Engineer: The target is a DUF302 domain-containing protein from Alphaproteobacteria, with this sequence: MRRLVATVVLGLAATSAAHAEDWVIKSSPHDVAVTADRLEAIIGDSPATLVARIGHQAAAADAGLQMDPATVLIFGNPQIGTPLMQADPRAALDLPLRVLVWQQDGQTNVGYLSVQALADRHDLDNSQQALDSMAEALERMTDGAVAAE

The starting design is a 93-residue minibinder: NEIKEKVAEELRESLREYIRSRKGEPPPEESVKFLVRYMYERRKKKYGLSLDEIADAFVANAEELRRKYPNQFSGKSAEEIRELLIRYIREGE

Structure prediction before any mutation:
Amino acid sequence: MRRLVATVVLGLAATSAAHAEDWVIKSSPHDVAVTADRLEAIIGDSPATLVARIGHQAAAADAGLQMDPATVLIFGNPQIGTPLMQADPRAALDLPLRVLVWQQDGQTNVGYLSVQALADRHDLDNSQQALDSMAEALERMTDGAVAAE
Amino acid sequence: NEIKEKVAEELRESLREYIRSRKGEPPPEESVKFLVRYMYERRKKKYGLSLDEIADAFVANAEELRRKYPNQFSGKSAEEIRELLIRYIREGE
Repeated sequence: MRRLVATVVLGLAATSAAHAEDWVIKSSPHDVAVTADRLEAIIGDSPATLVARIGHQAAAADAGLQMDPATVLIFGNPQIGTPLMQADPRAALDLPLRVLVWQQDGQTNVGYLSVQALADRHDLDNSQQALDSMAEALERMTDGAVAAE
Repeated sequence: NEIKEKVAEELRESLREYIRSRKGEPPPEESVKFLVRYMYERRKKKYGLSLDEIADAFVANAEELRRKYPNQFSGKSAEEIRELLIRYIREGE
């Protein structure tokens, strides 16, 4: 009697799904410049502080290189971020928050690494209220940036 | 009166400078309209102020507006800025 052993290939699909969950990505009906300007206005009118805006396409052009638009907004709130860095100082590598606005295949996108991805990288026990506040703020601000109106 | 001053302070905070990796192109008019309307609607909802009262609070920050949005506001008097702000808001209503 022969017994056949079925080989199950499950590991590859699970790995791909885990990487897809690290990002929160939204489509914008506006171009990159306008989407980033909307996000800037929303951040500026919030308790958060806009720290920096980085224009990668302009930097590439200065270096004699071409790329599609990509803009990073860097912003934070010490009331939210300080408890995270007290829990694990390595969280300071990932704070303040960053949101990317970029064009790909003619589509403007807004994206950021999920709060869960931040929580998975660091030892952030006892930080759930700060993480929840951070996630809520990111969702609200990026929803406003990509809103049709 | 105290509410008007508070709103002017809130608008000034919203217009704070930040670090740019490069000097970009000035924001297009569509972006300025969004900012003005967004800040107006939030103060109208929060304080119940009139359009004229909120426009006065914006004009208290005319220098910040000229700096951040030079294409729309540079070289304009306070009254010219006020009239443009009101037009932006009314066109969105």

How does it sit on the target?

Analyst: Every structure and change in binding here is a prediction, not a measurement. The binder's second helix lies along a target helix. Binder Phe34 rests against target Arg38, Ala41 and Ile42, while binder Arg42 and Arg43 form salt bridges with target Asp45. On the binder's first helix, Ser14 also reaches Asp45, and Ile19 and Ser21 make backbone hydrogen bonds to the target around Arg53.

Engineer: Round one mutates binder Phe34 to Glu and Arg42 to Lys. What happens?

Analyst: The pair is predicted to impair binding severely, and no reliable pose emerges. Glutamate puts a charge where the ring covers nonpolar target Ala41 and Ile42, while lysine has fewer hydrogen-bonding options than arginine for target Asp45. Either could contribute.

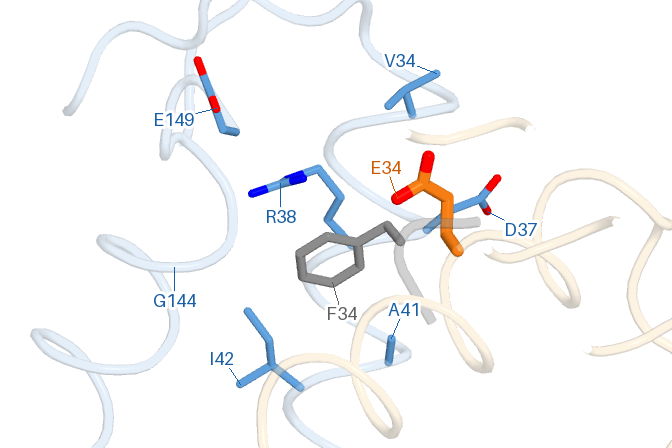
Phe34 to Glu near target Arg38, Ala41 and Ile42, with the old side chain gray, the new one orange and target residues blue. Only one of the repeated predictions is pictured each time, with dashes for its possible hydrogen bonds; the description keeps to bonds found in a majority of the models.

Engineer: What about Met39 to Val, in the second helix?

Analyst: Predicted binding is about the same, so the start remains the running best. Methionine leans on target Asp45 and the shorter valine only grazes it, suggesting that this contact matters little.

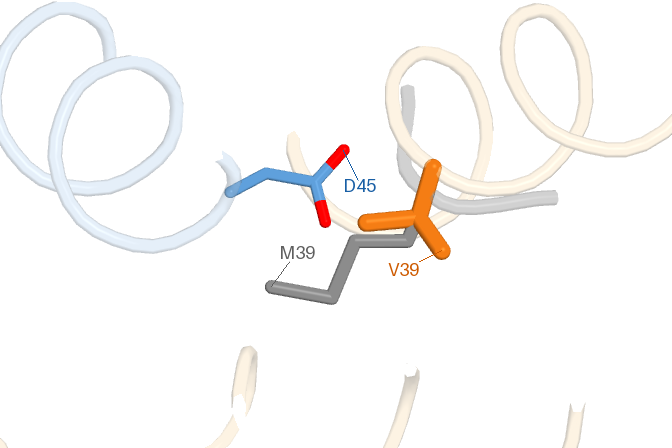
Met39 to Val beside target Asp45.

Engineer: And Phe34 to Ser alone?

Analyst: That is predicted to impair binding greatly. The binder adopts a different pose, with serine hydrogen bonding to target Glu139. A small polar group cannot cover the surface the ring does, so Phe34 probably anchors the original arrangement.

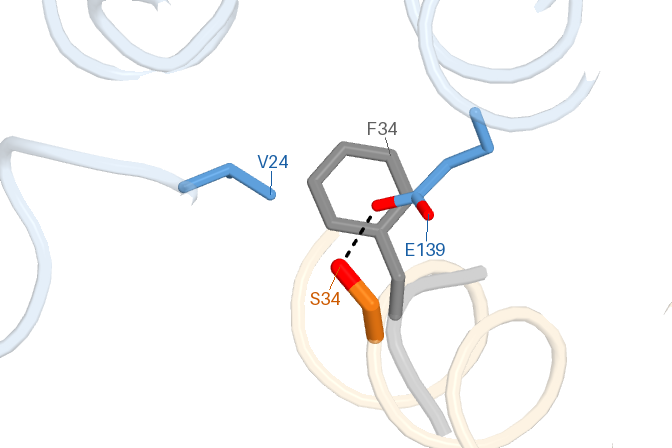
Phe34 to Ser with target Val24 and Glu139, the old binder overlaid on the new pose.

Engineer: Next come Ser14 to Gly and Ser31 to Thr.

Analyst: Together they are predicted to impair binding. The pose shifts, though threonine keeps serine's hydrogen bond and packing with target Asp37. Glycine gives up the hydrogen bonds to target Gly44 and Asp45 and tends to loosen helices, making it the likelier cause, although it is not isolated.

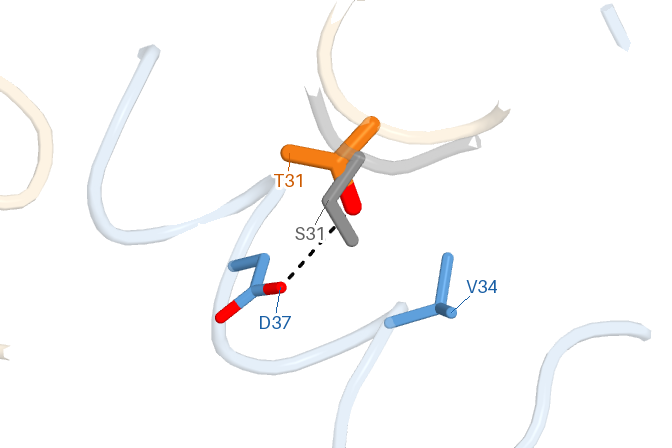
Ser31 to Thr near target Val34 and Asp37.

Engineer: How do Glu13 to Ser and Arg22 to Tyr fare?

Analyst: They leave predicted binding essentially unchanged. Binder Glu13 hardly reaches the target to begin with. Arg22, in the loop after the first helix, loses its salt bridge to target Asp62, and binder Lys23 takes over its contact with target Ala58. That bridge appears dispensable.

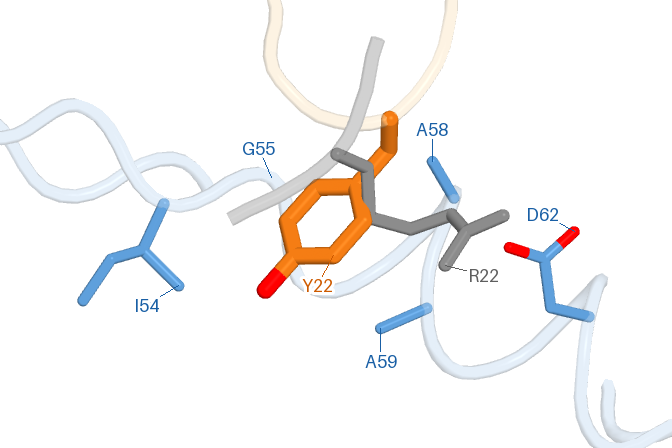
Arg22 to Tyr with target Ala58 and Asp62.

Engineer: What follows from Ile19 to Asn with Ser31 to Pro?

Analyst: A large impairment of binding is predicted, with no dependable placement of the binder. Proline removes the hydroxyl available to target Asp37 and can distort a helix, while asparagine replaces a nonpolar side chain lying against target Ala52. Their effects cannot be separated.

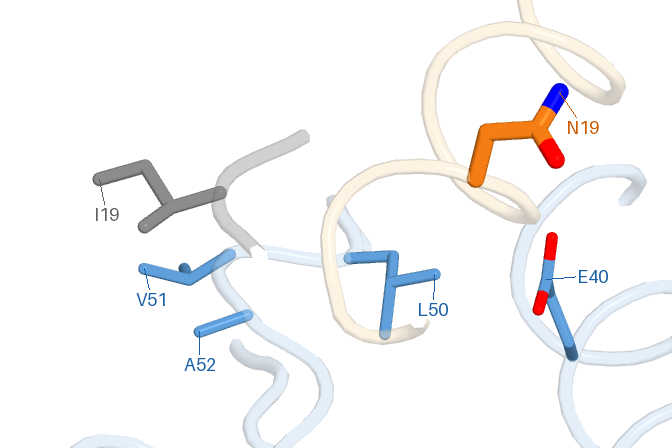
Ile19 to Asn near target Val51 and Ala52, the variant overlaid on the earlier pose.

Engineer: Round seven pairs Ser21 to Ala with Phe34 to Glu.

Analyst: This is predicted to impair binding sharply, and the pose is uncertain. Alanine removes a hydroxyl near target Ile54 and Gly55. Both variants carrying Glu34 fare badly, which fits a charge being unwelcome there, though neither tests it alone.

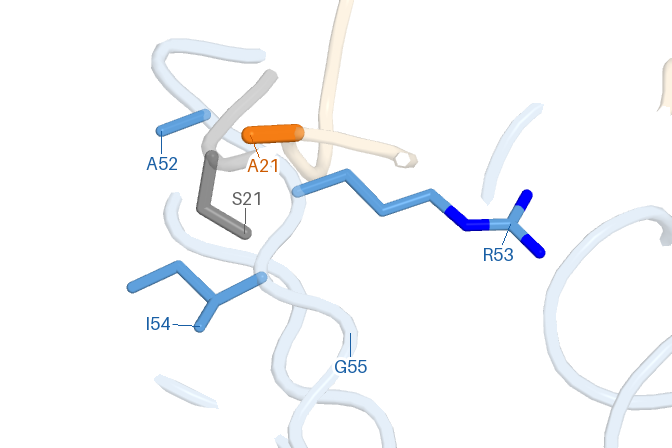
Ser21 to Ala near target Arg53, Ile54 and Gly55, the variant overlaid on the earlier pose.

Engineer: What about Ile19 to Tyr and Glu30 to Asp?

Analyst: Binding is predicted to hold steady, so neither is kept. In a shifted pose, Tyr19 makes a backbone hydrogen bond to target Glu40, replacing isoleucine's bonds to target Val51 and Arg53. The shorter Asp30 loses touch with target Val34. The new contacts may offset the losses.

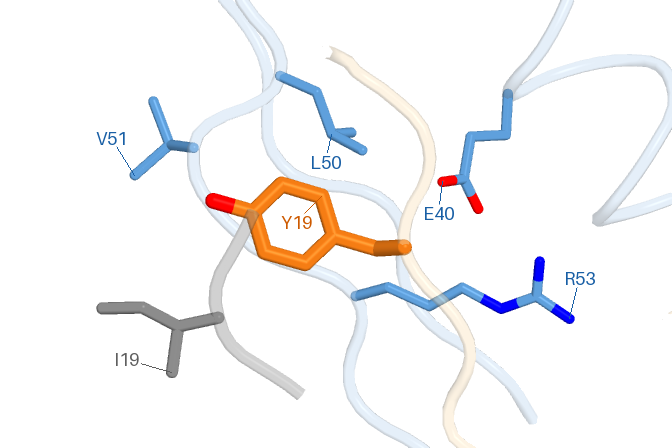
Ile19 to Tyr with target Glu40, Val51 and Arg53, the old binder overlaid on the new pose.

Engineer: And Phe34 to Trp?

Analyst: It is predicted to impair binding, though less than serine. Tryptophan still meets target Arg38 and Ile42 and adds a hydrogen bond to the backbone of target Glu149. However, it loses target Ala41, and binder Met39 leaves target Asp45. The larger ring seems to fit less well.

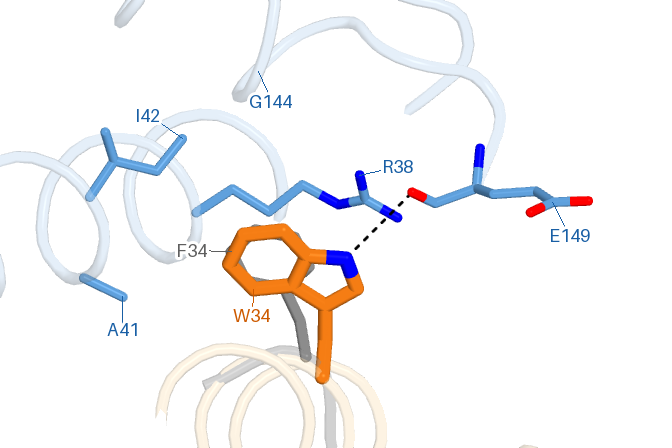
Phe34 to Trp among target Arg38, Ala41, Ile42 and Glu149.

Engineer: Round ten combines Arg22 to His and Phe34 to Ile.

Analyst: The combination is predicted to impair binding heavily, leaving no trustworthy pose. Since replacing Arg22 is tolerated in round five, suspicion falls on isoleucine. It is nonpolar, but its branched shape may not reproduce a flat ring's fit against the target helix.

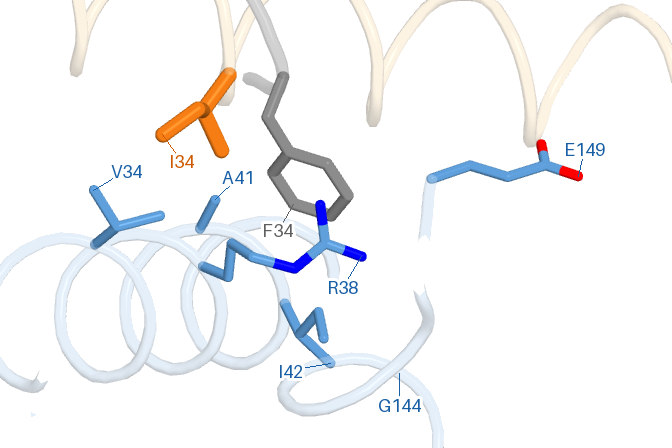
Phe34 to Ile near target Arg38, Ala41 and Ile42.

Engineer: What does Glu17 to Lys do, in the first helix?

Analyst: It is predicted to improve binding, and this variant becomes the running best. Glutamate has no lasting contact, whereas lysine lies against target Gly44 and hydrogen bonds to the backbone of target Ser46 and Ala48. Its amine can donate to carbonyl oxygens as glutamate cannot, which plausibly explains the gain. The pose also shifts, and binder Arg22 pairs with target Asp37.

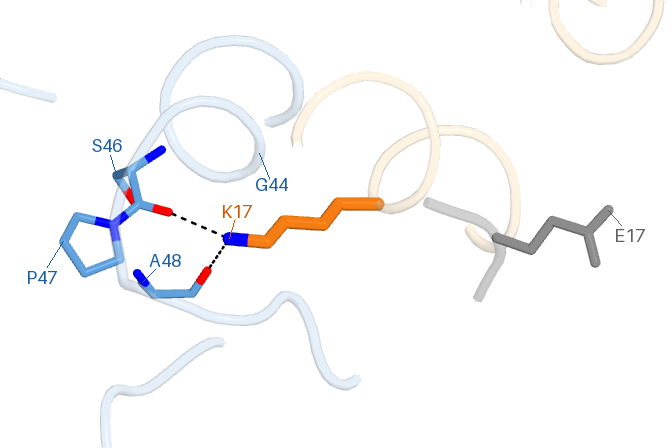
Glu17 to Lys with target Gly44, Ser46 and Ala48, the old binder overlaid on the new pose.

Engineer: With Lys17 in place, what about Glu30 to Asp and Gly92 to Gln?

Analyst: They are predicted to impair binding. Asp30 loses target Val34, and position 92, in the binder's fourth helix, has no stable contact either way. The same Val34 loss accompanies no change in round eight, so the contacts do not fully explain this.

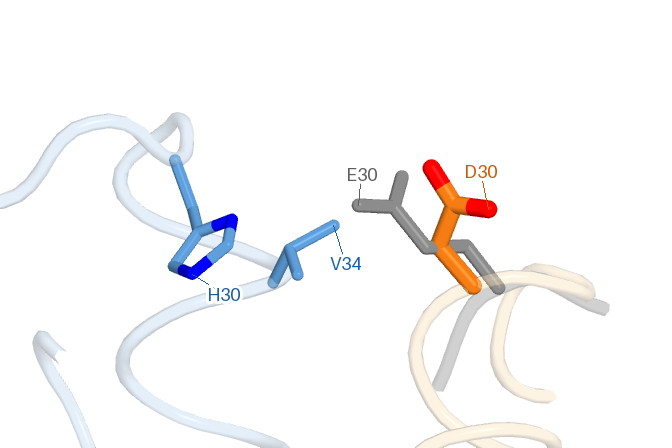
Glu30 to Asp near target His30 and Val34.

Engineer: Next are Ser14 to Ala and Tyr38 to Leu.

Analyst: The prediction is that they impair binding. Alanine still touches target Asp45 but loses the hydrogen bond. Leucine keeps target Ile42 while trading tyrosine's contact with Asp45 for target Ala41. Both reduce the hold on Asp45, a possible shared cause.

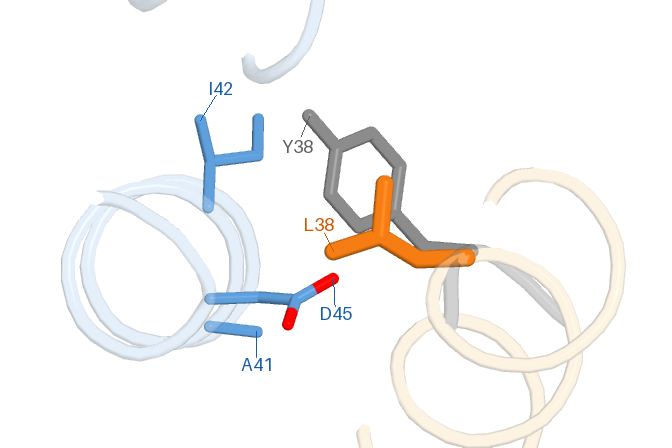
Tyr38 to Leu with target Ala41, Ile42 and Asp45.

Engineer: How about Tyr18 to Met and Arg67 to Lys?

Analyst: These are predicted to improve binding, and both join the running best. Tyrosine rests on target Glu40, whereas methionine settles against target Ala41 and Gly44. A flexible nonpolar chain may suit those small residues. Position 67, in the binder's third helix, makes no steady contact, but an indirect contribution remains possible.

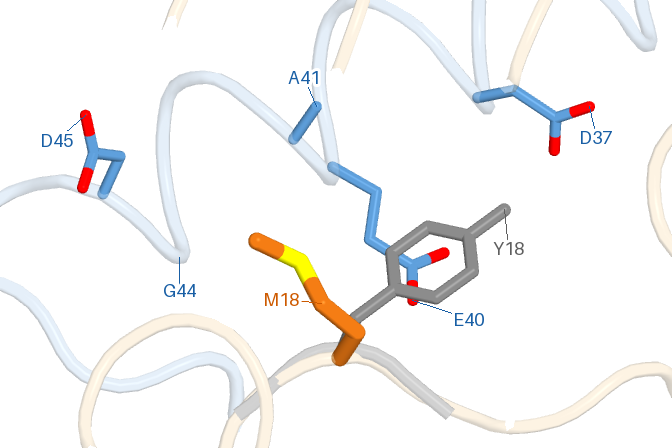
Tyr18 to Met near target Glu40, Ala41 and Gly44.

Engineer: Round fifteen brings Glu30 to Gly and Tyr38 to Lys.

Analyst: That pair is predicted to impair binding. Glycine gives up target Val34, and lysine loses tyrosine's packing against target Ile42, only brushing Asp45. The second helix probably covers the target less well, though each mutation's share is unknown.

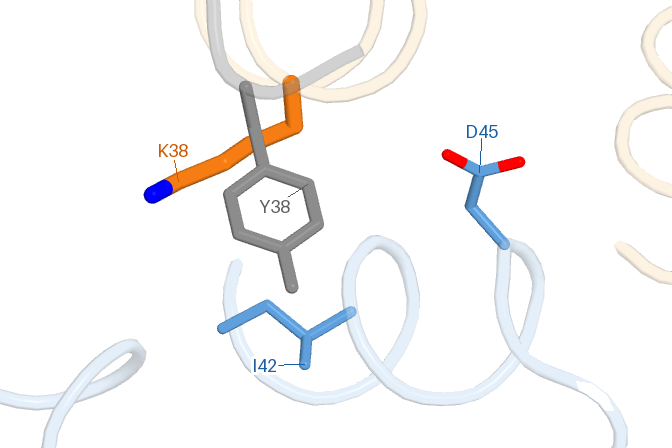
Tyr38 to Lys beside target Ile42 and Asp45.

Engineer: And Glu41 to Lys with Lys68 to Leu?

Analyst: They are predicted to improve binding, so both are carried forward. Binder Glu41 has no steady partner, but reversing its charge creates a salt bridge with target Glu149. Binder Arg22 also gains one with target Glu40. Position 68 has no lasting target contact in either design, so the new bridges are a plausible explanation, without excluding a role for leucine.

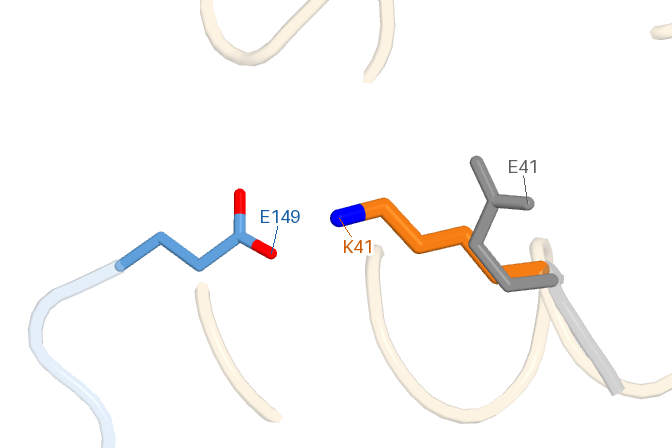
Glu41 to Lys beside target Glu149.

Engineer: What comes of Met18 to Arg and Arg43 to Tyr?

Analyst: They are predicted to impair binding markedly. Arg18 stays against target Ala41 and hydrogen bonds to its backbone, but Tyr43 loses the salt bridge to target Asp45. Binder Ser14 also lets go of target Gly44 and Asp45, so disruption around that aspartate is a likely cause.

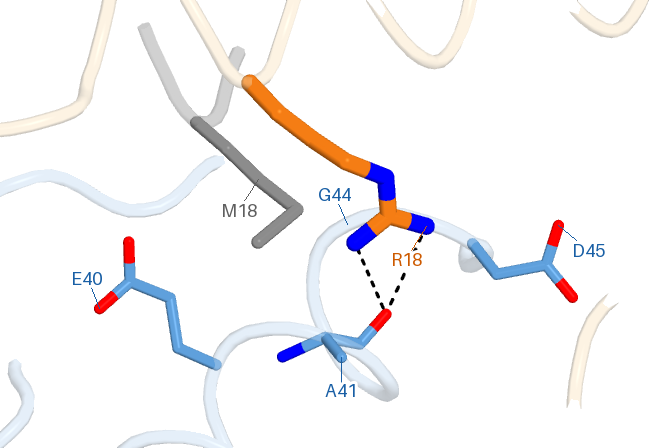
Met18 to Arg with target Ala41, Gly44 and Asp45.

Engineer: And Met18 to Phe with Ser21 to Tyr?

Analyst: These are predicted to impair binding greatly. Phenylalanine keeps methionine's contacts and adds target Asp37, while tyrosine swaps serine's hydrogen bond to target Glu40 for one to the backbone of target Leu50. Binder Ser14, Lys17 and Arg22 lose polar links to target Gly44, Ala48 and Glu40, respectively. The bulky rings may displace their neighbours.

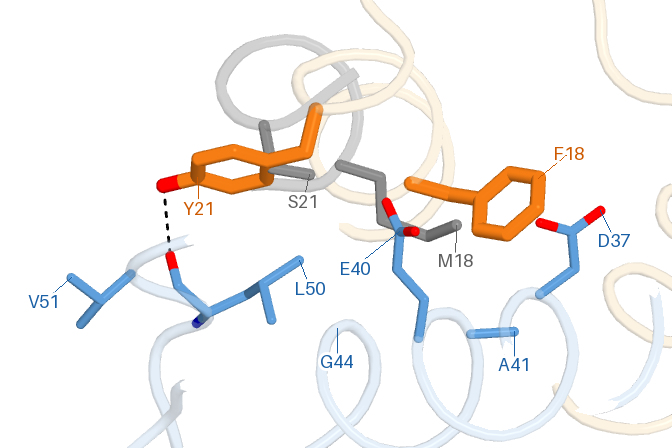
Met18 to Phe and Ser21 to Tyr near target Asp37, Glu40, Ala41 and Leu50.

Engineer: Which design is best overall?

Analyst: The one from round sixteen, carrying Glu17 to Lys, Tyr18 to Met, Glu41 to Lys, Arg67 to Lys and Lys68 to Leu. It is predicted to bind far better than the start, with a confidently modelled interface. Its sequence is: NEIKEKVAEELRESLRKMIRSRKGEPPPEESVKFLVRYMYKRRKKKYGLSLDEIADAFVANAEELRKLYPNQFSGKSAEEIRELLIRYIREGE

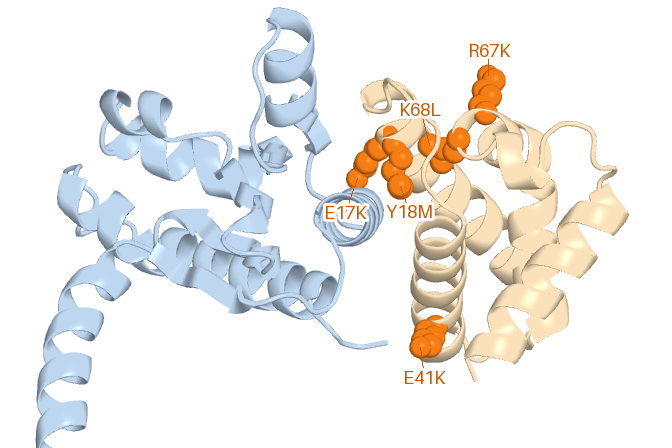
The final complex, with the target pale blue, the binder pale orange and side chains that differ from the start as orange spheres.

Engineer: So what does this target want from a binder?

Analyst: The predictions favor nonpolar cover over target Ala41 and Ile42, surrounded by polar contacts. On the binder, that means phenylalanine at 34, where serine and even tryptophan do worse, and probably tyrosine at 38 and flexible methionine at 18. Target Asp45 appears to want a hydroxyl at binder position 14 and arginines at 42 and 43. Lysine is favored at 17, donating hydrogen bonds to the target's loop backbone, and probably at 41, facing target Glu149.

They disfavor small, charged or branched replacements for binder Phe34. On the less certain evidence of paired mutations, they also argue against proline at 31, bulky rings at 18 and 21 together, and removing the polar partners of target Asp45.